Interviewer: The target is an EthD family reductase from Actinomycetes.

Target sequence: MTAKLTMIYANPVDEEEFERRYKAHKELVSQVPDLLRAEYGKVFPKEDGTPRPRWRTADLYFADYDTAVAAFEHDNGMAVGRDAFDLATGGVEFLLSDIED

Starting nanobody: EVQLVESGGGLVKPGGSLRLSCAASGFTLRKNISFWFRQAPGKEREFVSAINRGGSAQYADSVKGRFTISRDNAKNSLYLQMNSLRAEDTAVYYCVTFVHRDYQLESYWGQGTLVTVSS

Predicted complex (target, then binder):
């Protein structure tokens, strides 16, 4: 069953610095083994100008759960994880999901 | 419940050494990826070191050759041996683990331990 790893970033302390670092982060993601594709979202701003509920999402797709877990044991997957923690001054969540259909 | 407790921080002179410990409970460190991060006063958190399930280690350039990450599976503990300490190593050090449990990947952080490098 196709699986995905979703990264959800809370609002960072410095938005411009986050965006600058995120460009390099995407390059690290592209080097993750057995990655089928990645989708990078930027959460829509709220009309009233109050803070967004989250800042960015990333969805990384793999052939199955075991492939996703193994990819993050690889040096390139570990690099993504550590960079996400450095980048995520407001926090980051990780979710693994089974893709139905 | 999952818990990470750091210890071993303290005041040390430049050039000195400290060994940080992180005791894990509620899960087995051997099966997970673990990290040390640090945060100096007024600065952003930064990566220090990582160790994967197979024992392969990574280090930030600023600590390579001075710090060593290790894991003792029998004691379910993670360590950071810090040698040749410098003033810029002053920070709160955090133990972090990605726990694979119930088909999920969750990060758990300890409360941190303070290392001060000062004359």
């Amino acid at each position: 069953m196709t699986a995905k790893l979703t990264m959800i970033y809370a609002n960072p302390v410095d938005e411009e610095e986050f965006e600058r670092r995120y460009k390099a982060h995407k390059e690290l993601v592209s080097q993750v083994p057995d990655l089928l594709r990645a989708e990078y979202g930027k959460v829509f701003p709220k009309e009233d100008g109050t803070p967004r509920p989250r800042w960015r999402t990333a969805d990384l797709y793999f052939a199955d759960y075991d492939t996703a877990v193994a990819a993050f044991e690889h040096d390139n997957g570990m690099a993504v994880g550590r960079d996400a923690f450095d980048l995520a001054t407001g926090g980051v969540e990780f979710l693994l999901s089974d893709i139905e259909d | 419940e999952v818990q990470l407790v750091e210890s071993g921080g303290g005041l040390v002179k430049p050039g000195g050494s400290l060994r940080l410990s992180c005791a894990a409970s509620g899960f087995t460190l051997r099966k997970n990826i673990s990290f040390w991060f640090r945060q100096a006063p007024g600065k952003e958190r930064e990566f220090v070191s990582a160790i994967n399930r197979g024992g392969s280690a990574q280090y930030a350039d600023s600590v390579k050759g001075r710090f060593t990450i290790s894991r003792d599976n029998a004691k379910n503990s993670l360590y950071l041996q810090m040698n040749s300490l410098r003033a810029e190593d002053t920070a709160v050090y955090y133990c972090v683990t990605f726990v694979h449990r119930d088909y999920q990947l969750e990060s758990y952080w300890g409360q941190g331990t303070l290392v001060t490098v000062s004359s």

Designer: All structures and binding outcomes here are computed, not measured.

Interviewer: Numbering each chain sequentially, what do Ile33→Arg and Phe35→Asp do in the nanobody's CDR1?

Designer: Predicted binding is reduced. In the starting design, our first template, Ile33 rests against target Glu73 and Met78, and Phe35 against target Arg82 and Phe85. The variant has no reliable pose, but charges probably suit these packing roles poorly.

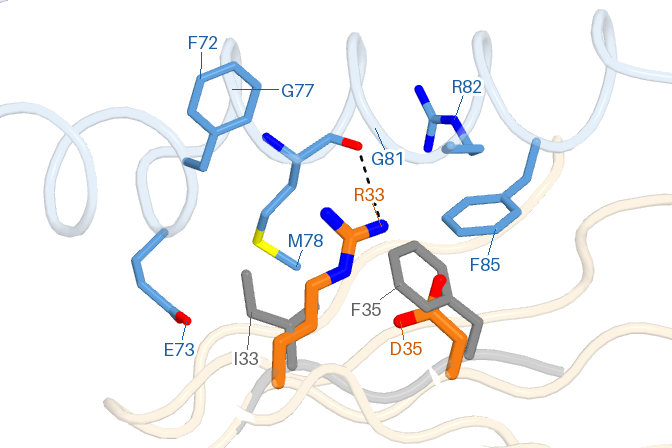
Ile33→Arg and Phe35→Asp near target Glu73, Met78, Arg82 and Phe85, with old side chains gray, new ones orange and target residues blue. In every panel, a dashed line is a polar contact in that particular model; only those that persist from model to model count as bonds in the text.

Interviewer: What about Arg53→Tyr in CDR2 with Val96→Ile in CDR3?

Designer: Predicted binding is essentially unchanged, so the template stays. Tyr53 still lies against target Glu73, though without arginine's backbone hydrogen bond, and Ile96 meets target Phe85 as valine does.

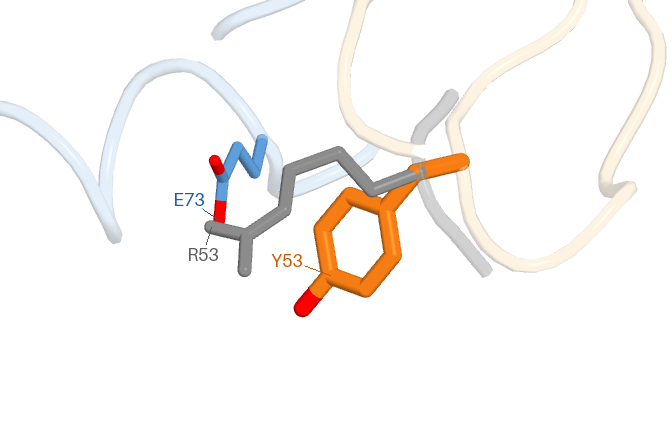
Arg53→Tyr beside target Glu73.

Interviewer: And Ala50→Lys, Tyr103→Pro and Leu105→Ile together?

Designer: That variant is far inferior by the score. In the template, Ala50 grazes target Met78, while Tyr103 and Leu105 in CDR3 contact target Tyr65 and Leu96, respectively. Proline might distort the loop, or lysine might fit badly beside methionine, but there is no dependable pose to check.

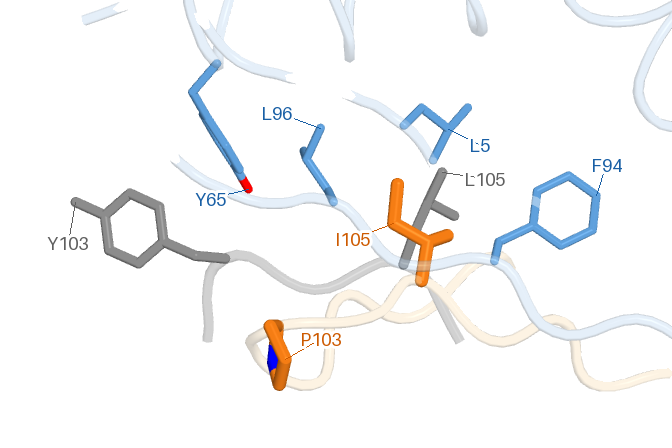
Leu105→Ile and Tyr103→Pro with target Tyr65, Phe94 and Leu96.

Interviewer: How do Gln104→Val and Ser107→Trp fare in CDR3?

Designer: They are expected to hurt. Gln104 hydrogen-bonds to the backbone of target Leu96, and Ser107 sits against target Phe85. Valine's side chain cannot make that bond and tryptophan may be too bulky, though the variant's placement is uncertain.

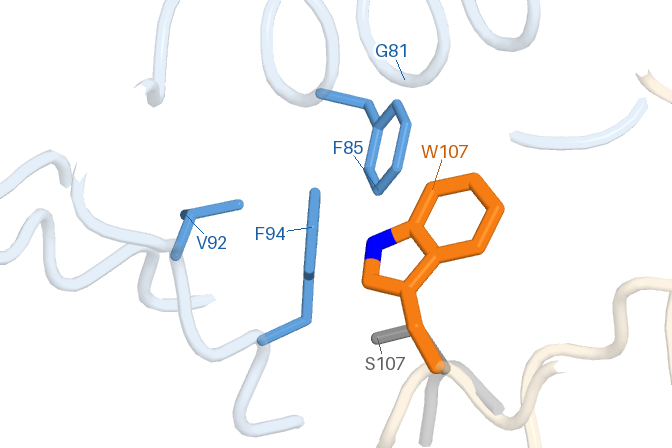
Ser107→Trp near target Phe85, Val92 and Phe94.

Interviewer: What happens with Ala50→Glu, Arg53→Val and Leu105→Thr?

Designer: Predicted affinity is much lower, and no clear pose emerges. The original residues face target Met78, Glu73 and Leu96, respectively. A charge at binder position 50 again accompanies a large loss, which suggests a preference for nonpolar side chains there, but both cases include other mutations.

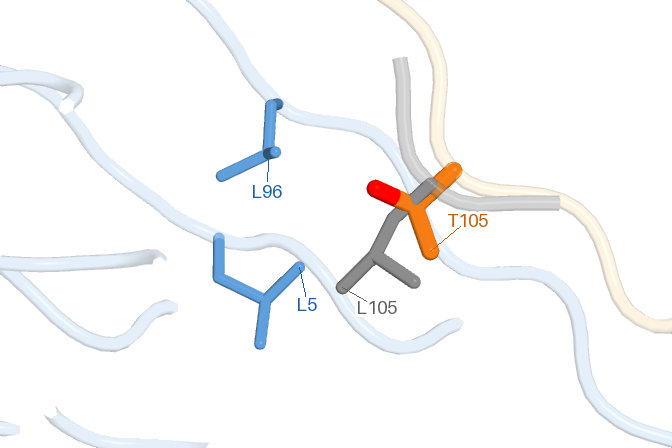
Leu105→Thr near target Leu5 and Leu96, with the variant laid onto the earlier design's pose.

Interviewer: What does Ser56→Arg do alone in CDR2?

Designer: The predicted effect is neutral. Serine only brushes target Asp75 and Met78, whereas arginine lies against that aspartate and forms a salt bridge. Elsewhere, binder Gln104 loses its hydrogen bond to target Leu96, perhaps offsetting the gain.

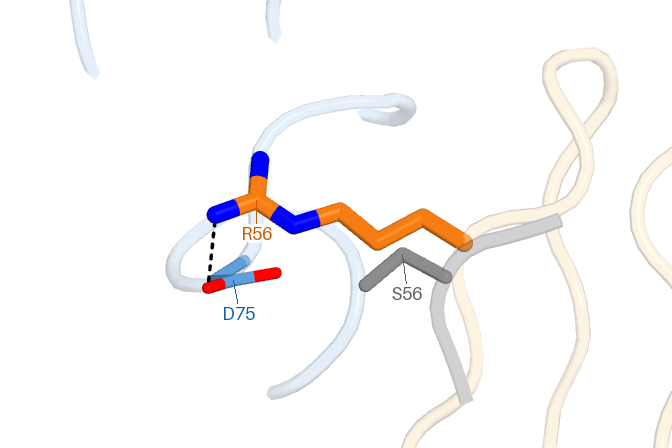
Ser56→Arg beside target Asp75.

Interviewer: And Leu105→Ile with Ser107→Val?

Designer: The score is about level, so the starting design remains the template. Ile105 keeps the contact with target Leu96, and Val107 reaches target Phe94 as well as Phe85. However, binder Phe35 and Val96 lose their packing against target Phe85, so hydrophobic contact seems merely redistributed.

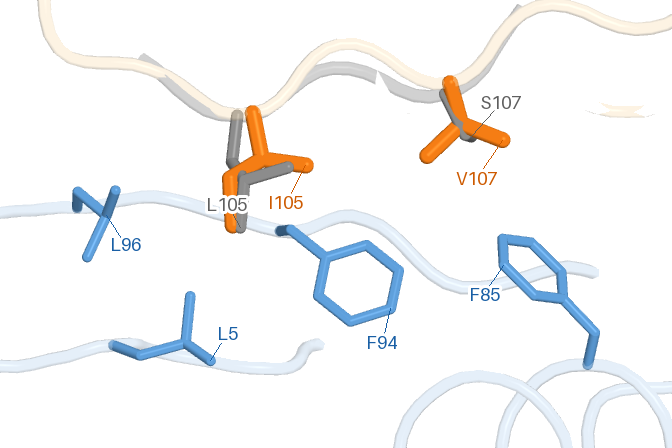
Leu105→Ile and Ser107→Val with target Phe85, Phe94 and Leu96.

Interviewer: Suppose Arg30→Ser, Ala50→Val and Ser56→Arg are combined.

Designer: Predicted binding is improved, and all three enter the template. Val50 packs against target Met78, which alanine hardly reaches. Arg56 touches the same methionine and pairs with target Asp75. Binder position 30 makes no lasting contact either way, while Ile33 and Val96 lose touch with target Met78 and Phe85, respectively. Since Ser56→Arg alone is neutral, valine's added nonpolar surface is a plausible contributor, but no variant isolates it.

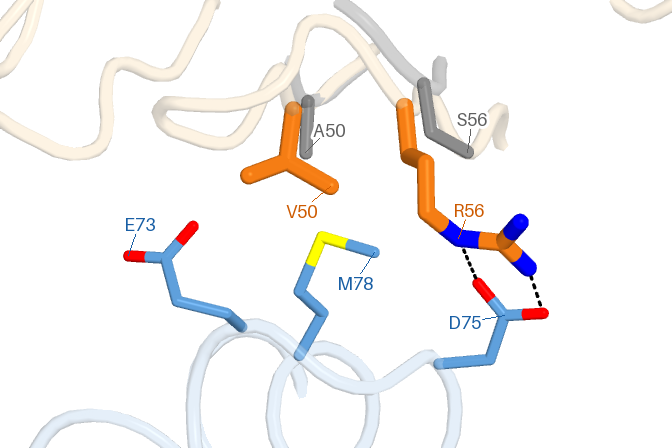
Ser56→Arg and Ala50→Val with target Glu73, Asp75 and Met78.

Interviewer: What comes of Arg53→Lys and Tyr103→Arg?

Designer: The pair is superior by the score and is carried forward. Lys53 keeps the packing and backbone hydrogen bond with target Glu73, though not the salt bridge that Arg53 makes in the template. Arg103 lies against target Tyr65, as tyrosine does. These contacts do not explain the gain.

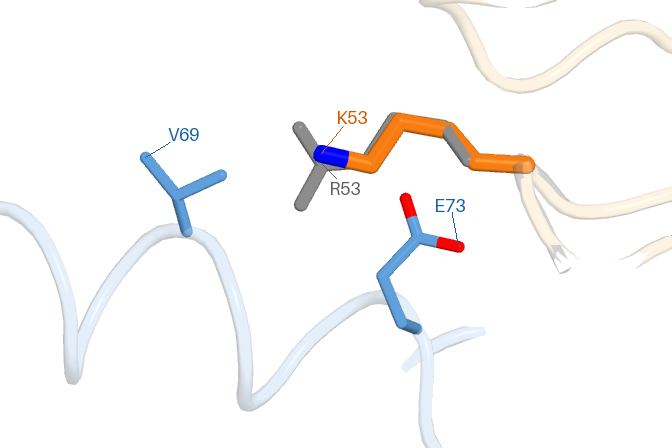
Arg53→Lys near target Val69 and Glu73.

Interviewer: How about Phe35→Lys with Tyr59→Asp?

Designer: The predicted effect is strongly negative. Phe35 covers Gly81, Arg82 and Phe85 on a target helix, while Tyr59 only skims that arginine. The variant cannot be placed reliably, but trading an aromatic ring for a positive charge beside target Arg82 is a likely cost.

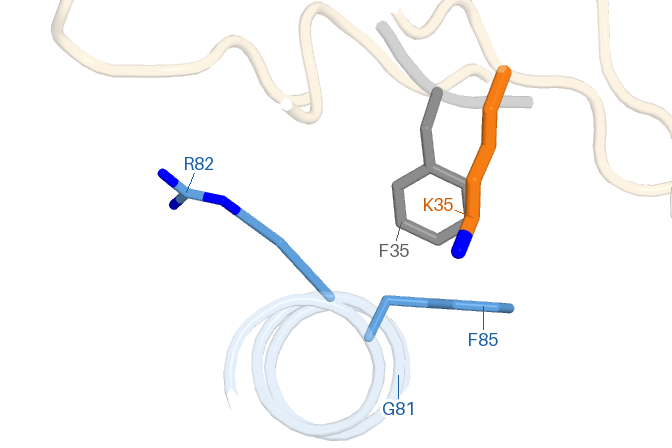
Phe35→Lys with target Gly81, Arg82 and Phe85.

Interviewer: And Gly54→Asn with Arg56→Glu?

Designer: Predicted affinity is lower. Gly54 scarcely meets target Glu73, and Asn54 finds no stable partner. Glu56 replaces the salt bridge to target Asp75 with a like charge, and binder Glu44 also ends up near target Glu17. Repulsion between acidic groups may explain the loss.

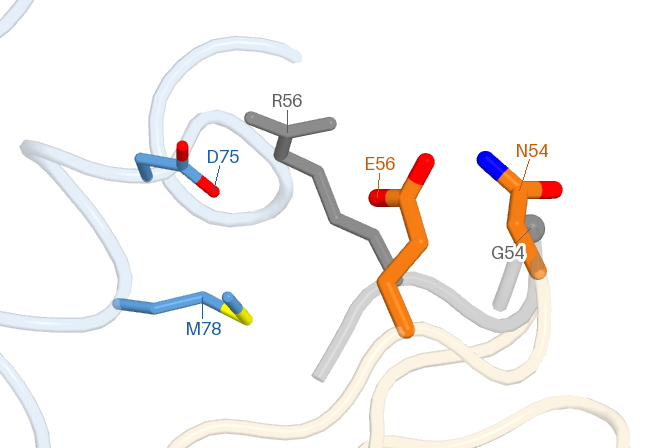
Arg56→Glu and Gly54→Asn near target Asp75 and Met78.

Interviewer: Where do Phe35→Gln and His100→Tyr leave the design?

Designer: Predicted binding is sharply reduced. Tyr100 keeps histidine's contact with target Val69 and adds target Leu96, but Gln35 gives up the ring's packing on the helix and only grazes target Arg82. Binder Lys53 swaps its backbone hydrogen bond to target Glu73 for a salt bridge, and binder Gln58 loses its bond to the backbone of target Asp75. Every variant replacing Phe35 fares worse, which suggests the ring matters, although it never changes alone.

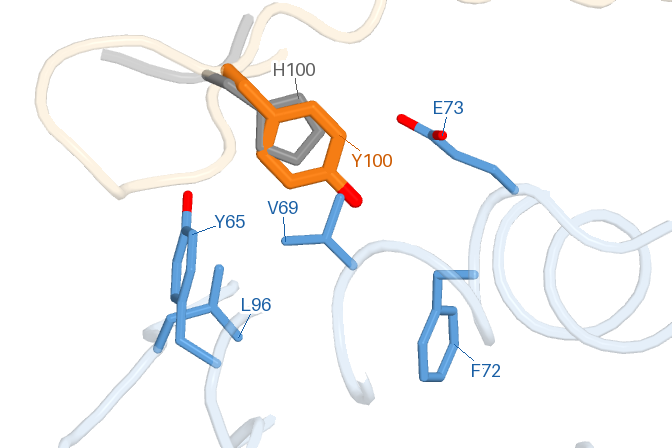
His100→Tyr among target Tyr65, Val69, Phe72 and Leu96.

Interviewer: What does Asn52→Asp do by itself?

Designer: It is expected to hurt. Asn52 hydrogen-bonds to the backbone of target Glu73 and rests on target Met78. Aspartate keeps that packing, but cannot donate the bond and puts a negative charge near target Asp75. Among other shifts, binder Lys53 and Gln58 each lose a hydrogen bond, and Val50 leaves target Met78. The neutral amide appears to support the surrounding CDR2 contacts.

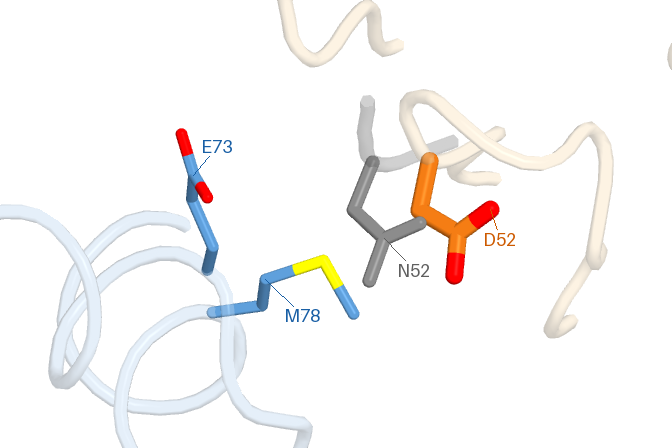
Asn52→Asp beside target Glu73 and Met78.

Interviewer: And Leu105→Lys by itself?

Designer: Predicted affinity is higher, so Lys105 joins the template. Leu105 at this stage only brushes target Phe94 and Leu96. Lysine packs against the latter, presumably through its long hydrocarbon stem, and binder Phe98 gains contact with target Phe72. No salt bridge appears, so the benefit may come from packing rather than charge.

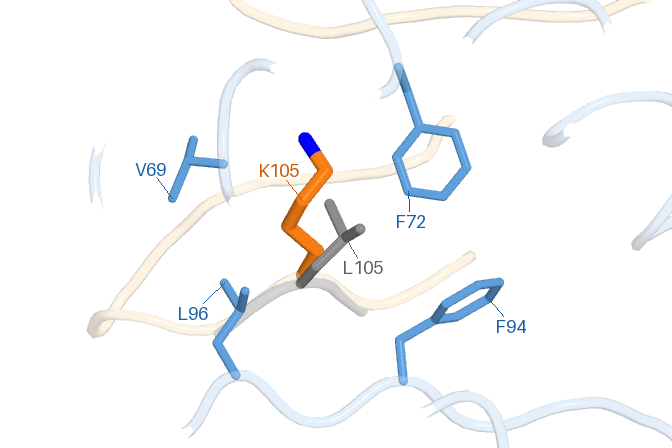
Leu105→Lys near target Phe72, Phe94 and Leu96.

Interviewer: What about Phe98→Leu with Lys105→Leu?

Designer: The predicted effect is positive, and both are kept. Phe98 touches target Phe72, Phe85 and Phe94, whereas Leu98 retains only the last. Leu105 now lies against target Phe94 as well as Leu96, while binder Gln104 loses its contacts with that leucine. This design differs from the template before Leu105→Lys only by Phe98→Leu, so that mutation is favorable alongside Leu105. Perhaps the smaller side chain lets both leucines settle onto the target strand.

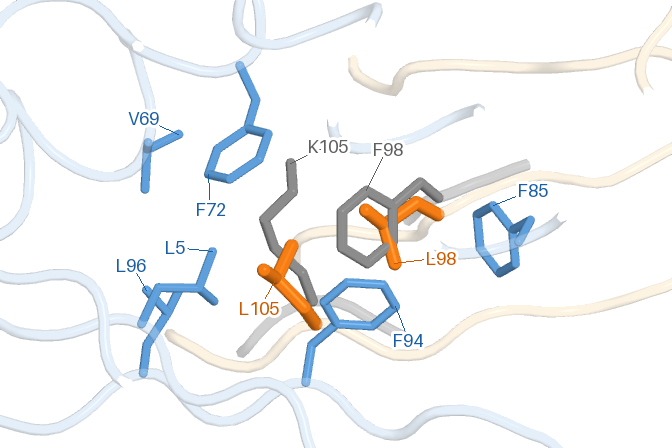
Lys105→Leu and Phe98→Leu with target Phe72, Phe85, Phe94 and Leu96.

Interviewer: How do Arg103→Leu and Ser107→Phe compare with that template?

Designer: They are far inferior by the score. Leu103 still meets target Tyr65, and Phe107 adds target Phe94 to its Phe85 contact. Although binder Val96 regains target Phe85, binder Leu98, Phe35 and Asn52 lose packing against target Phe94, Gly81 and Glu73, respectively. A large ring at 107 may displace its neighbors, which would fit the tryptophan and valine variants, but losing Arg103 could also matter.

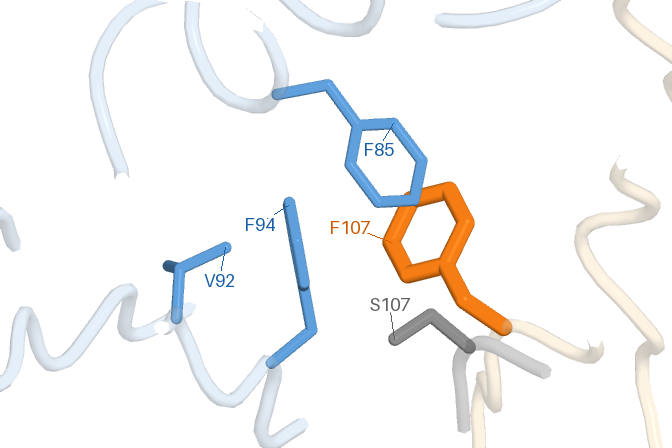
Ser107→Phe with target Phe85, Val92 and Phe94.

Interviewer: And Gly54→Glu with His100→Gly?

Designer: Predicted binding is about the same, so neither is adopted. Binder position 54 hardly reaches target Glu73 either way. Gly100 gives up histidine's hydrogen bond to target Tyr65 and its packing with target Tyr65 and Val69, and binder Leu105 leaves target Phe94. In possible compensation, binder Lys53 gains a salt bridge to target Glu73, and Gln104 recovers its contacts with target Leu96.

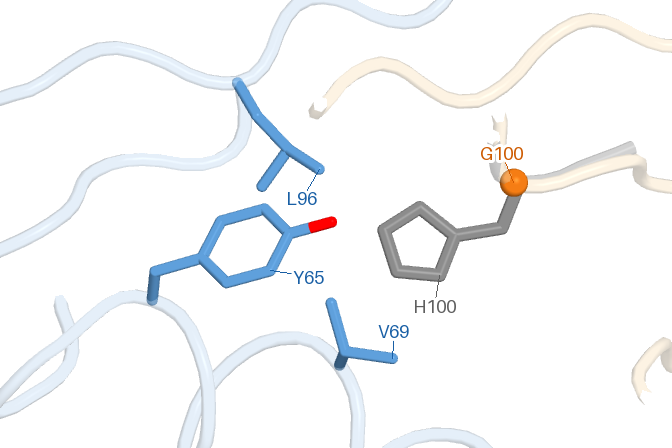
His100→Gly near target Tyr65, Val69 and Leu96.

Interviewer: Which design ranks highest overall?

Designer: The one carrying Arg30→Ser, Ala50→Val, Arg53→Lys, Ser56→Arg, Phe98→Leu and Tyr103→Arg. It is far superior to the start by the score, and its interface is predicted with confidence.

Final nanobody: EVQLVESGGGLVKPGGSLRLSCAASGFTLSKNISFWFRQAPGKEREFVSVINKGGRAQYADSVKGRFTISRDNAKNSLYLQMNSLRAEDTAVYYCVTLVHRDRQLESYWGQGTLVTVSS

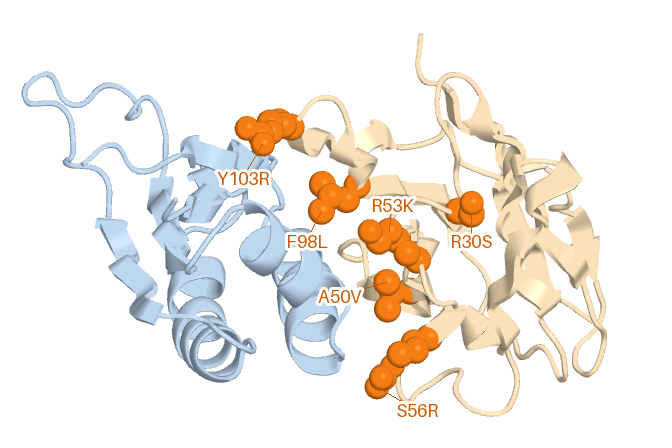
The whole final complex, with the target pale blue, the binder pale orange and side chains that differ from the start as orange spheres.

Interviewer: What does this target want from a binder?

Designer: The predictions favor aromatic cover for the target helix bearing Arg82 and Phe85, supplied by binder Phe35 and the framework's Phe37, Phe47 and Trp109. Framework Glu44 adds a salt bridge to target Arg21.

Around target Glu73, Asp75 and Met78, they favor a CDR2 with nonpolar Val50, hydrogen-bonding amides at Asn52 and Gln58, and basic Lys53 and Arg56, although position 53 also tolerates tyrosine.

In CDR3, they favor leucines at 98 and 105 against the target strand bearing Phe94 and Leu96, and a small residue at 107. Binder Arg103 and His100 meet target Tyr65, though the histidine seems dispensable.

They disfavor acidic residues at binder positions 52 and 56, charges at 50, polar or charged replacements for Phe35, and large rings at 107. Of these warnings, only the one for position 52 rests on a single mutation; the rest are inferred from combinations.